The starting design is a 92-residue minibinder aimed at nuclear transport factor 2 from Hydroidolina. Every structure and binding change described here comes from a prediction model, not from measurement.

Target: MDLQTAEAVAIAFCNHYYGMFDTDRSSLASLFYESSLMKFEGDTKIGVEAIMKKLLELPFKVVKHIPTTVDGQPTIDNGVLITVNGQLKTDDDPPHAFSEMFHLKNSGGGWIILNNAFRLSIHNS

Starting binder: MKEQIEIIDQMLYVAQNTGDMKEFERLLKRLSKMPGTFNAVFNMSVMKEILKNNDPKDPKVQKIFEELADQAKKYVKREDKKEKRKNKKKHQ

Folding the sequences together gives this model.
Amino acid sequence: MDLQTAEAVAIAFCNHYYGMFDTDRSSLASLFYESSLMKFEGDTKIGVEAIMKKLLELPFKVVKHIPTTVDGQPTIDNGVLITVNGQLKTDDDPPHAFSEMFHLKNSGGGWIILNNAFRLSIHNS
Amino acid sequence: MKEQIEIIDQMLYVAQNTGDMKEFERLLKRLSKMPGTFNAVFNMSVMKEILKNNDPKDPKVQKIFEELADQAKKYVKREDKKEKRKNKKKHQ
């Protein structure tokens, strides 16, 4: 996959992923596989069931992701490494900066997230 | 399924021949409201991003657009078969 295509994939994926997350995050289950790994604020979740439990138990009713930078690059396995920085708004809370990473791959039957990492960027800790 | 395939073919035509981004986005929105289109919508969204920054008359771009649309149609067909199997099990 060339760099231009990987950049397009990264932008399109983030628009689609955050749109779905912010409207009905239960619909994201189809993006994860049995070996998918999520690091959420350092906490490790492996597989669709554990990952979706984590996402669905998050303690907010209203969420909005506002990406400010989206970078994509091709990986050797014909996938895309995606890095995102942006603002996260939940309920009536002040917005928080966040950083997120995806390793995305097309498995022939669709696009899947192999790896994900998410962190709030609240301080230089 | 036939309607989703027709929209994808229309989107490919628009991207390759007119470059009309407003019409492309209108068709993309219609596709996204139909069942079983998540991966197809994703592929056509990649086409949109490429169209923004590239000459659609470039043969390399034309080929990429054809490949994206072909795969999007395959995703729609796979989802339709999946729904038919699911409904058949409910009636047995």

The binder's third helix lies along a helix near the target's N-terminus. Binder F38 and V41 rest against target H16, with F38 also reaching M20 and L31. Binder F42 sits among target A12, F13, L104 and W111, while binder N39 and N43 hydrogen-bond to W111. Farther along, binder V46, E49 and I50 gather around target A8, and binder N54 bonds to target Q4. From the fourth helix, binder Y75 and R78 meet the target's N106 and its G108–G110 loop.

## Variant 1: position 50

What does I50→D do, late in the binder's third helix?

Result: It is predicted to bind far worse. Isoleucine packs against target A8, whereas with aspartate the model finds no convincing placement for the binder. A charge is probably a poor partner for alanine's methyl group. The starting design stays.

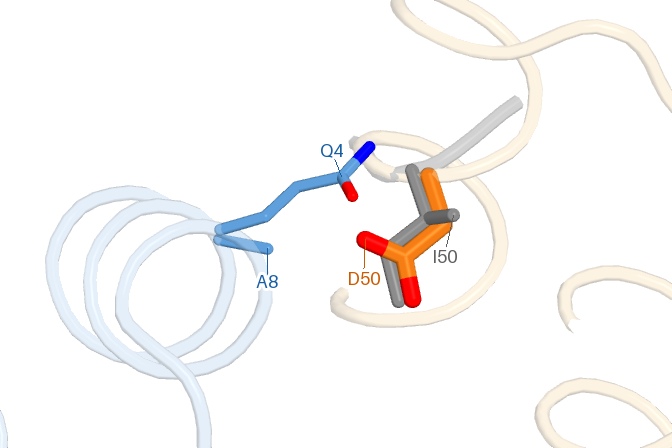
I50→D near target Q4 and A8, laid onto the earlier pose, with the old side chain gray, the new one orange and target residues blue. Dashes in these pictures mark polar contacts in a single prediction; some don't hold up in repeat predictions, and the text doesn't count them.

## Variant 2: position 49

What about neutralizing its neighbor with E49→Q?

Result: This variant comes out behind in the prediction. Glutamate lies against target A8, I11 and A12, and glutamine keeps all but A12. That lost packing may matter, as may the missing charge. The swap is dropped.

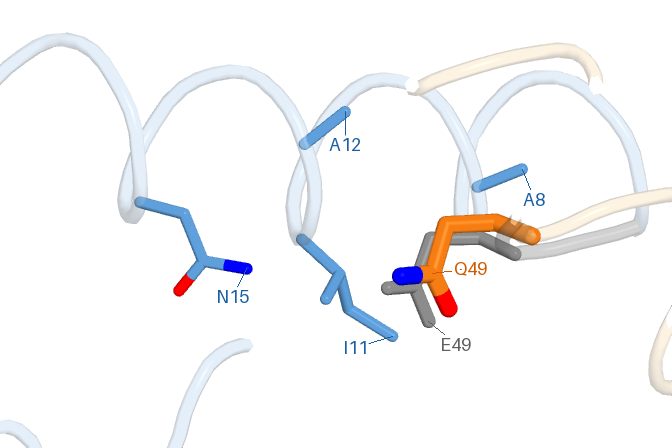
E49→Q beside target A8, I11, A12 and N15.

## Variant 3: position 54

How does N54→S fare in the loop after that helix?

Result: It is predicted to bind better, and becomes the current lead. Both asparagine and serine hydrogen-bond to target Q4, so a smaller polar group can do the job, though the contacts don't explain the gain.

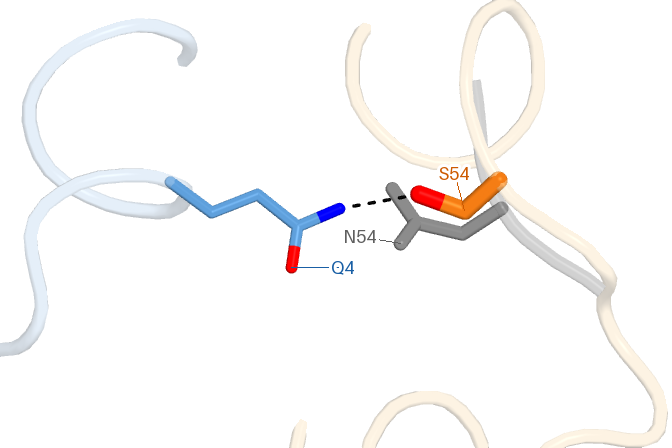
N54→S beside target Q4.

## Variant 4: positions 42 and 50

What happens when F42→W joins I50→V?

Result: The pair falls far behind in the prediction and is discarded. In the current lead, F42 nestles among target V9, A12, F13, L104 and W111, and I50 covers target A8. The variant has no reliable docked arrangement. Tryptophan may be too bulky or valine too short.

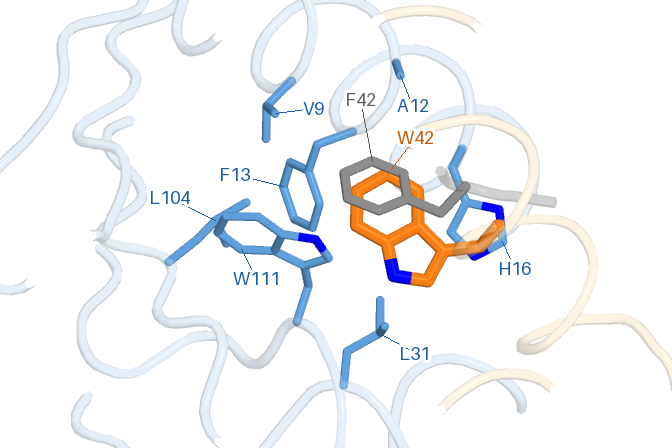
F42→W among target V9, A12, F13, L104 and W111.

## Variant 5: positions 39 and 64

What comes of N39→D with I64→M in the fourth helix?

Result: Binding is predicted to be weaker, so neither is kept. Asparagine hydrogen-bonds to the backbone of target W111 and leans on G110, but aspartate only grazes them. Position 64 stays marginal, and binder F42 loses target L104. Aspartate's lack of a side-chain hydrogen-bond donor is a plausible cause, though this pairing can't isolate it.

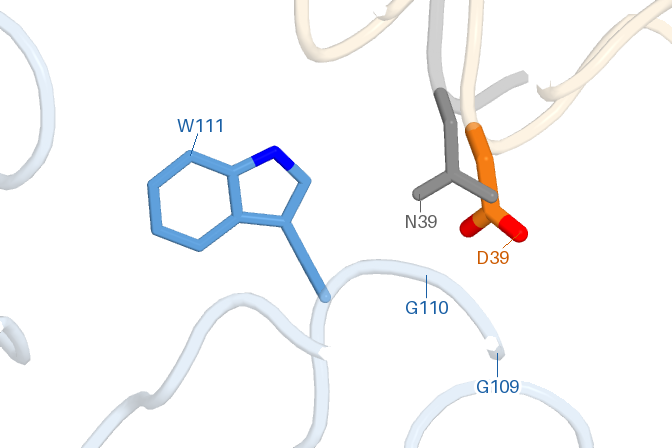
N39→D beside target G109, G110 and W111.

## Variant 6: position 39

And a longer amide, N39→Q?

Result: The variant is predicted to bind more tightly and takes over as the current lead. Glutamine retains the backbone bond to target W111 and the contact with G110, and now packs against W111 too. Its extra reach may help in this setting.

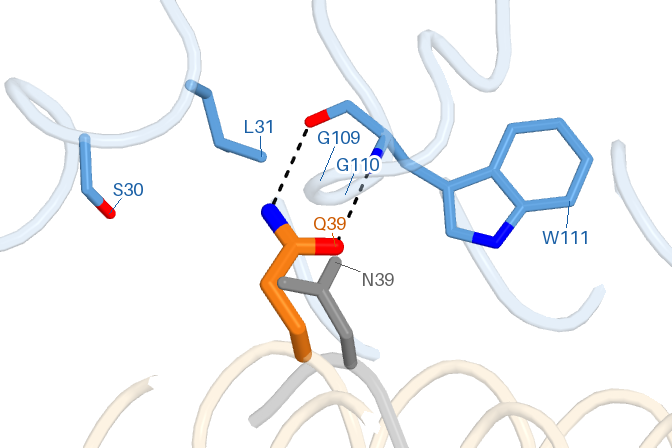
Q39 replacing N39 near target L31, G110 and W111.

## Variant 7: positions 39 and 42

How do Q39→R and F42→A behave together?

Result: They are predicted to bind much worse, and both are dropped. The model can no longer place the binder with confidence. The swaps remove both the amide bonded to target W111 and the ring filling the patch around target F13, so either could be responsible.

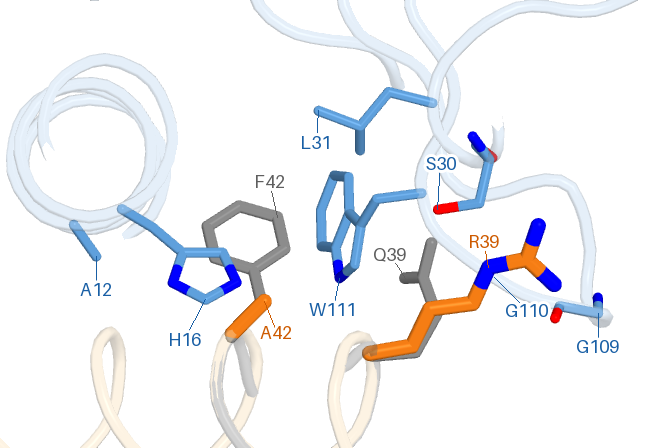
Q39→R and F42→A laid onto the earlier pose, near target A12, H16, G110 and W111.

## Variant 8: positions 42 and 78

What if F42→W is paired with R78→K?

Result: This comes out far behind in the prediction, leaving the current lead unchanged. No dependable pose emerges. Binder R78 only brushes target G109, whereas F42 is well enclosed. Tryptophan's bulk is the likelier culprit, since it features in both this setback and variant 4, but it is never tested alone.

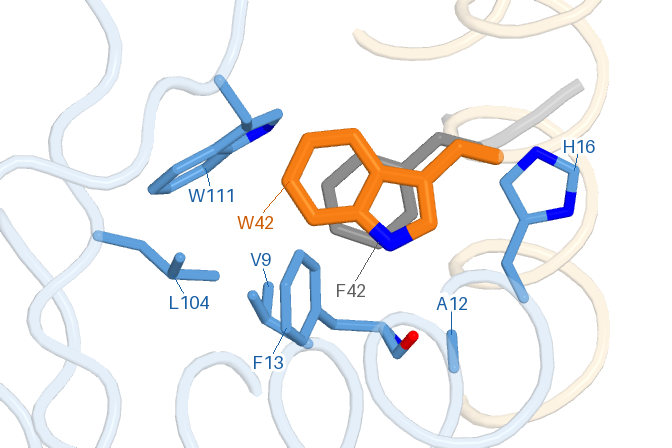
F42→W surrounded by target A12, F13, H16, L104 and W111.

## Variant 9: position 39

What does Q39→R do by itself?

Result: It is predicted to bind far more weakly and is set aside. Glutamine's fit against target G110 and W111 gives way to an uncertain pose. Arginine alone is thus enough to account for variant 7. With aspartate's showing, this suggests the site prefers a neutral amide.

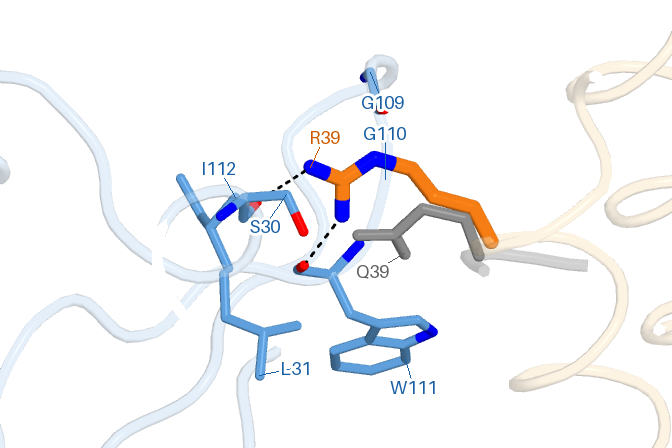
Q39→R near target L31, G110 and W111.

## Variant 10: position 42

How about trading ring for chain with F42→M?

Result: Methionine comes out ahead in the prediction and enters the current lead. It keeps phenylalanine's contacts with target A12, F13 and W111 but gives up L104. A flexible, nonpolar side chain may settle into this patch more comfortably than a rigid ring.

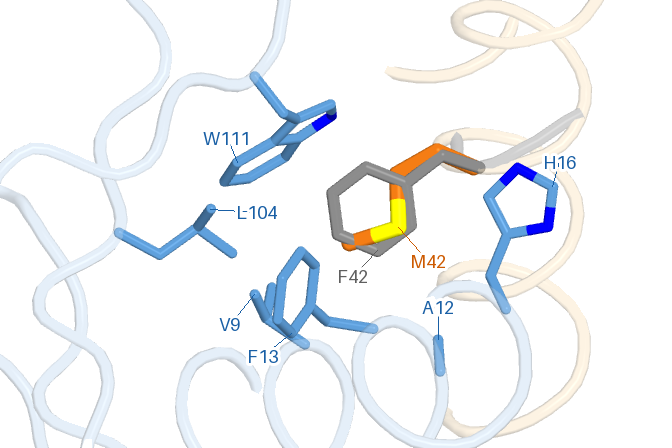
F42→M among target A12, F13, L104 and W111.

## Variant 11: position 22

Does reversing a charge in the second helix, K22→D, matter?

Result: Predicted binding is essentially unchanged, and K22 stays. Neither residue makes lasting contact with the target. Binder S45 picks up target A12, to no evident benefit.

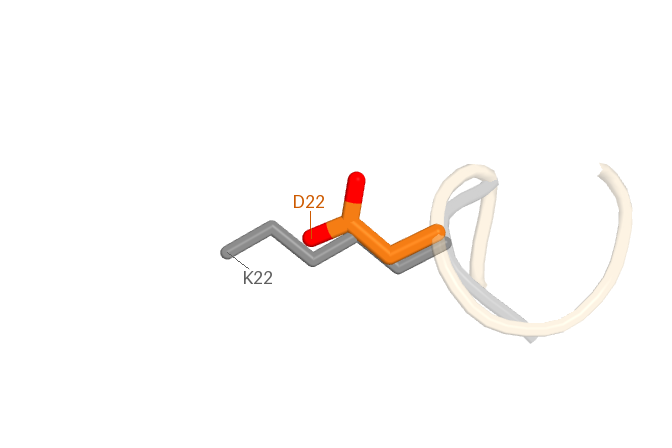
K22→D, with no target residue close enough to draw.

## Variant 12: positions 38 and 53

What follows from F38→L and N53→K, at opposite ends of the third helix?

Result: The pair is predicted to bind better, and both are carried forward. Leucine touches target M20 in place of phenylalanine's H16 and L31, while position 53 remains peripheral. Binder N43 gains a backbone bond to target G109, and binder K74 and R78 reach target G108. Meanwhile binder Y75 loses target N106 and G110, and binder E49 loses target A12. The binder seems to shift slightly, and neither swap can take sole credit.

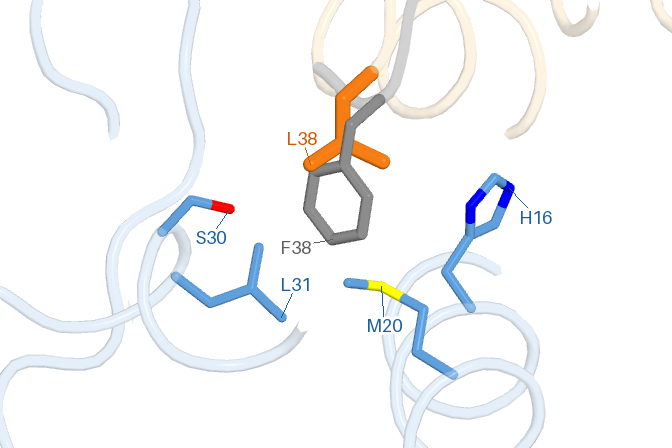
F38→L near target H16, M20 and L31.

## Variant 13: position 38

What if L38→F restores the ring while K53 stays?

Result: The reversal is predicted to bind worse, so leucine remains. Phenylalanine adds target H16 and L31 to M20, and binder Y75 regains target N106. However, the binder's N43, V46 and K74 lose target G109, A8 and G108, respectively. In this background, richer local packing apparently comes at a cost elsewhere.

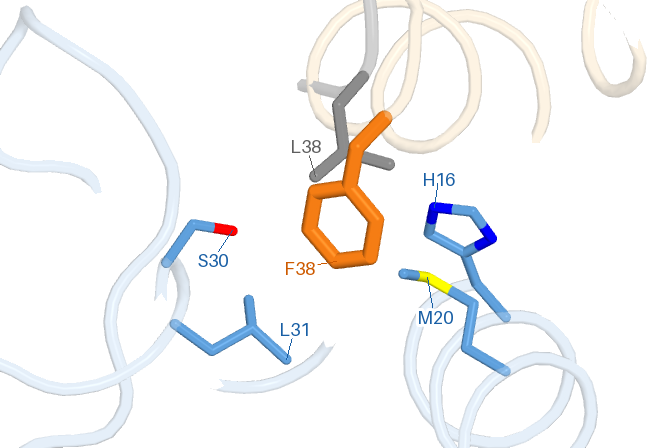
L38→F near target H16, M20 and L31.

## Variant 14: position 71

What does Q71→E do in the fourth helix?

Result: The prediction is about level, and the swap isn't kept. Glutamine skims target N106, G109 and W111, and glutamate skims only N106. Binder Y75 recovers its bond to N106 as other contacts with the target loop fade, perhaps an even trade.

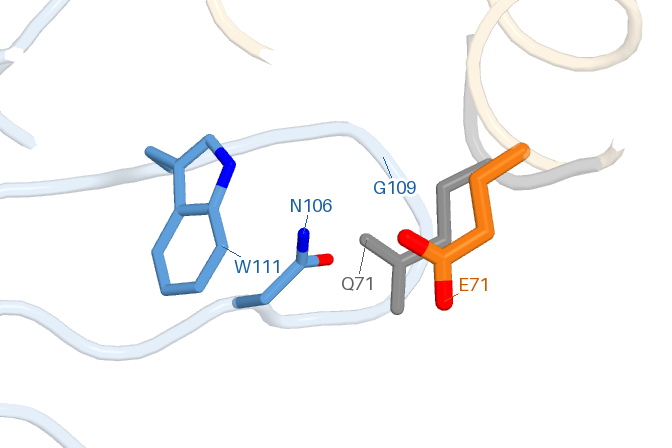
Q71→E beside target N106, G109 and W111.

## Variant 15: position 39

How does returning to the shorter amide, Q39→N, fare now?

Result: Predicted binding holds steady, and Q39 stays. Asparagine preserves the backbone bond to target W111 but no longer packs against that residue. Glutamine's earlier advantage appears to depend on the surrounding sequence.

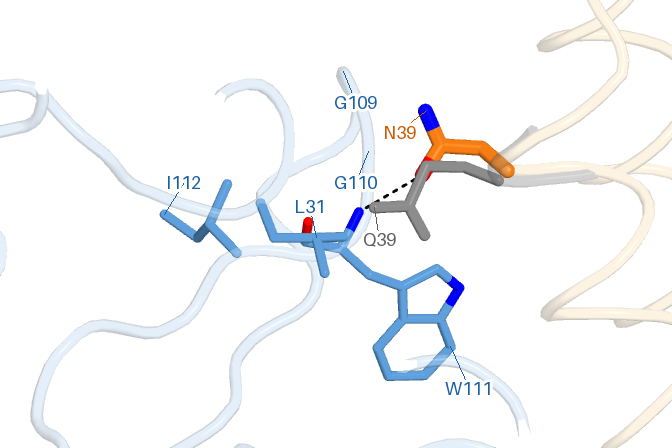
Q39→N beside target G109, G110 and W111.

## Variant 16: positions 43 and 49

What about two nonpolar replacements, N43→L and E49→M?

Result: The variant is predicted to bind far worse and goes no further. Its position on the target becomes uncertain. Leucine cannot reproduce asparagine's hydrogen bonds to target G109 and W111, and methionine replaces the glutamate lying over target A8 and I11. Either loss could contribute.

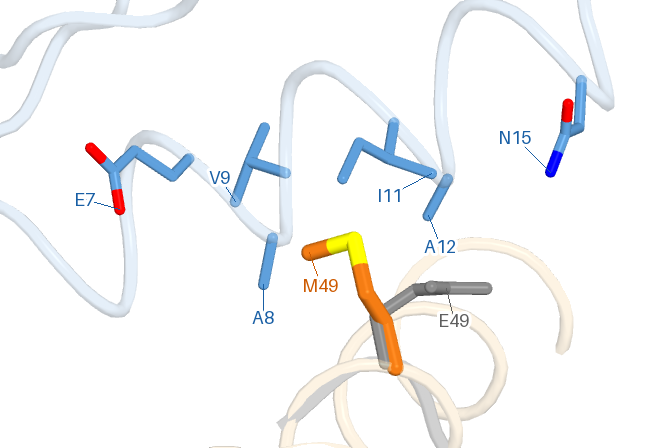
E49→M laid onto the earlier pose, near target A8, I11 and A12.

## Variant 17: position 71

And a nonpolar residue in the fourth helix, Q71→L?

Result: It ties with the current lead in the prediction and is not adopted. Leucine packs against target N106 and G109, which glutamine only skims, while binder R78 loses target G108. This edge position seems tolerant of varied chemistry.

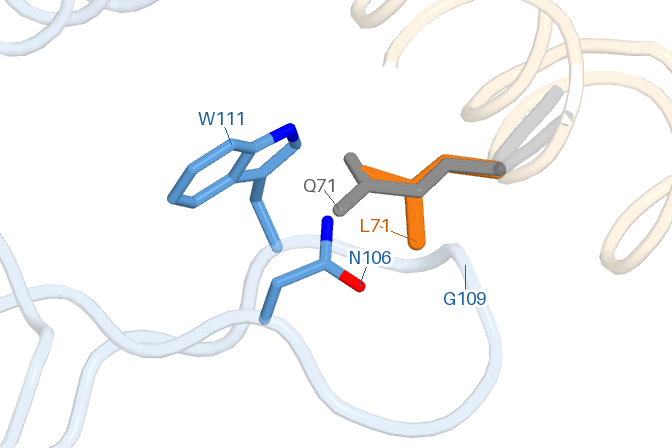
Q71→L beside target N106, G109 and W111.

## Variant 18: position 46

What does V46→S do, midway along the third helix?

Result: Predicted binding is much weaker, so valine stays. Serine still touches target A8 and V9, but binder M42 loses target A12 and W111, and binder N43 loses its bond to target G109. A small polar group probably suits this nonpolar surface poorly and unsettles its neighbors.

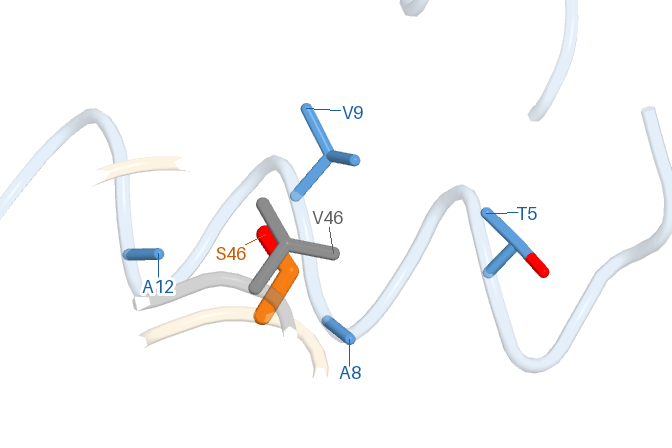
V46→S facing target T5, A8, V9 and A12.

## Variant 19: positions 38 and 39

What happens when L38→F and Q39→N come together?

Result: The pair comes out ahead in the prediction and becomes the current lead. Phenylalanine spans target H16, M20 and L31, where leucine reaches only M20. Asparagine matches glutamine's contacts with target G110 and W111. Binder M42 gains target V9 and binder Y75 regains target N106, while some loop contacts go. Neither swap helps this background alone, so perhaps the shorter amide accommodates the neighboring ring.

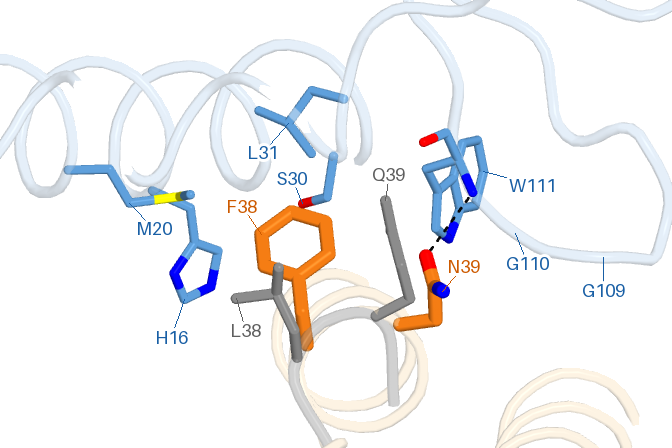
L38→F and Q39→N near target H16, M20, L31, G110 and W111.

## The final design

That variant is the best overall, with a confidently modelled interface and far better predicted binding than the start. Its net changes are just F42→M, N53→K and N54→S.

Final binder: MKEQIEIIDQMLYVAQNTGDMKEFERLLKRLSKMPGTFNAVMNMSVMKEILKKSDPKDPKVQKIFEELADQAKKYVKREDKKEKRKNKKKHQ

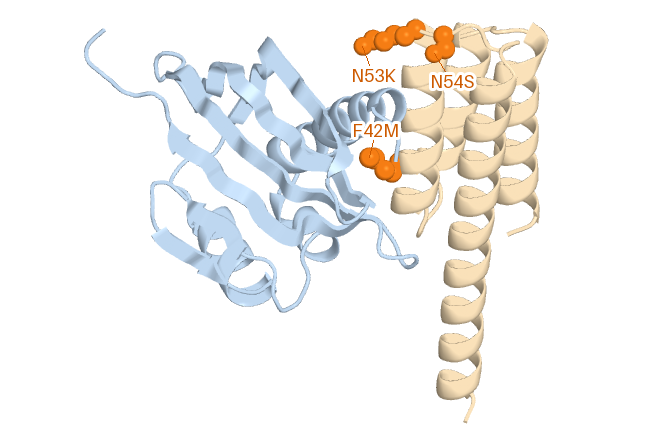
The final complex, with the target pale blue, the binder pale orange and side chains that differ from the start as orange spheres.

## What this target wants

The predictions favor a helix with nonpolar side chains along the target's first helix. That means methionine at binder position 42 against target V9, A12, F13 and W111, valine at 46 against V9, and isoleucine at 50 against A8. Binder position 38 covers the area around target M20, and is best chosen together with 39: phenylalanine with asparagine does best, while leucine does better beside glutamine.

They also favor polar anchors around that core: a neutral amide at 39 for the backbone of target W111, glutamate over glutamine at 49, and serine at 54 for target Q4. Binder N43, S45 and Y75 bond to target W111, H16 and N106 in the final model, though none is tested alone. Binder positions 22 and 71 look forgiving.

The predictions argue against arginine at 39, serine at 46 and aspartate at 50. Aspartate at 39, tryptophan or alanine at 42, and leucine at 43 with methionine at 49 also warrant caution, although they appear only in paired swaps.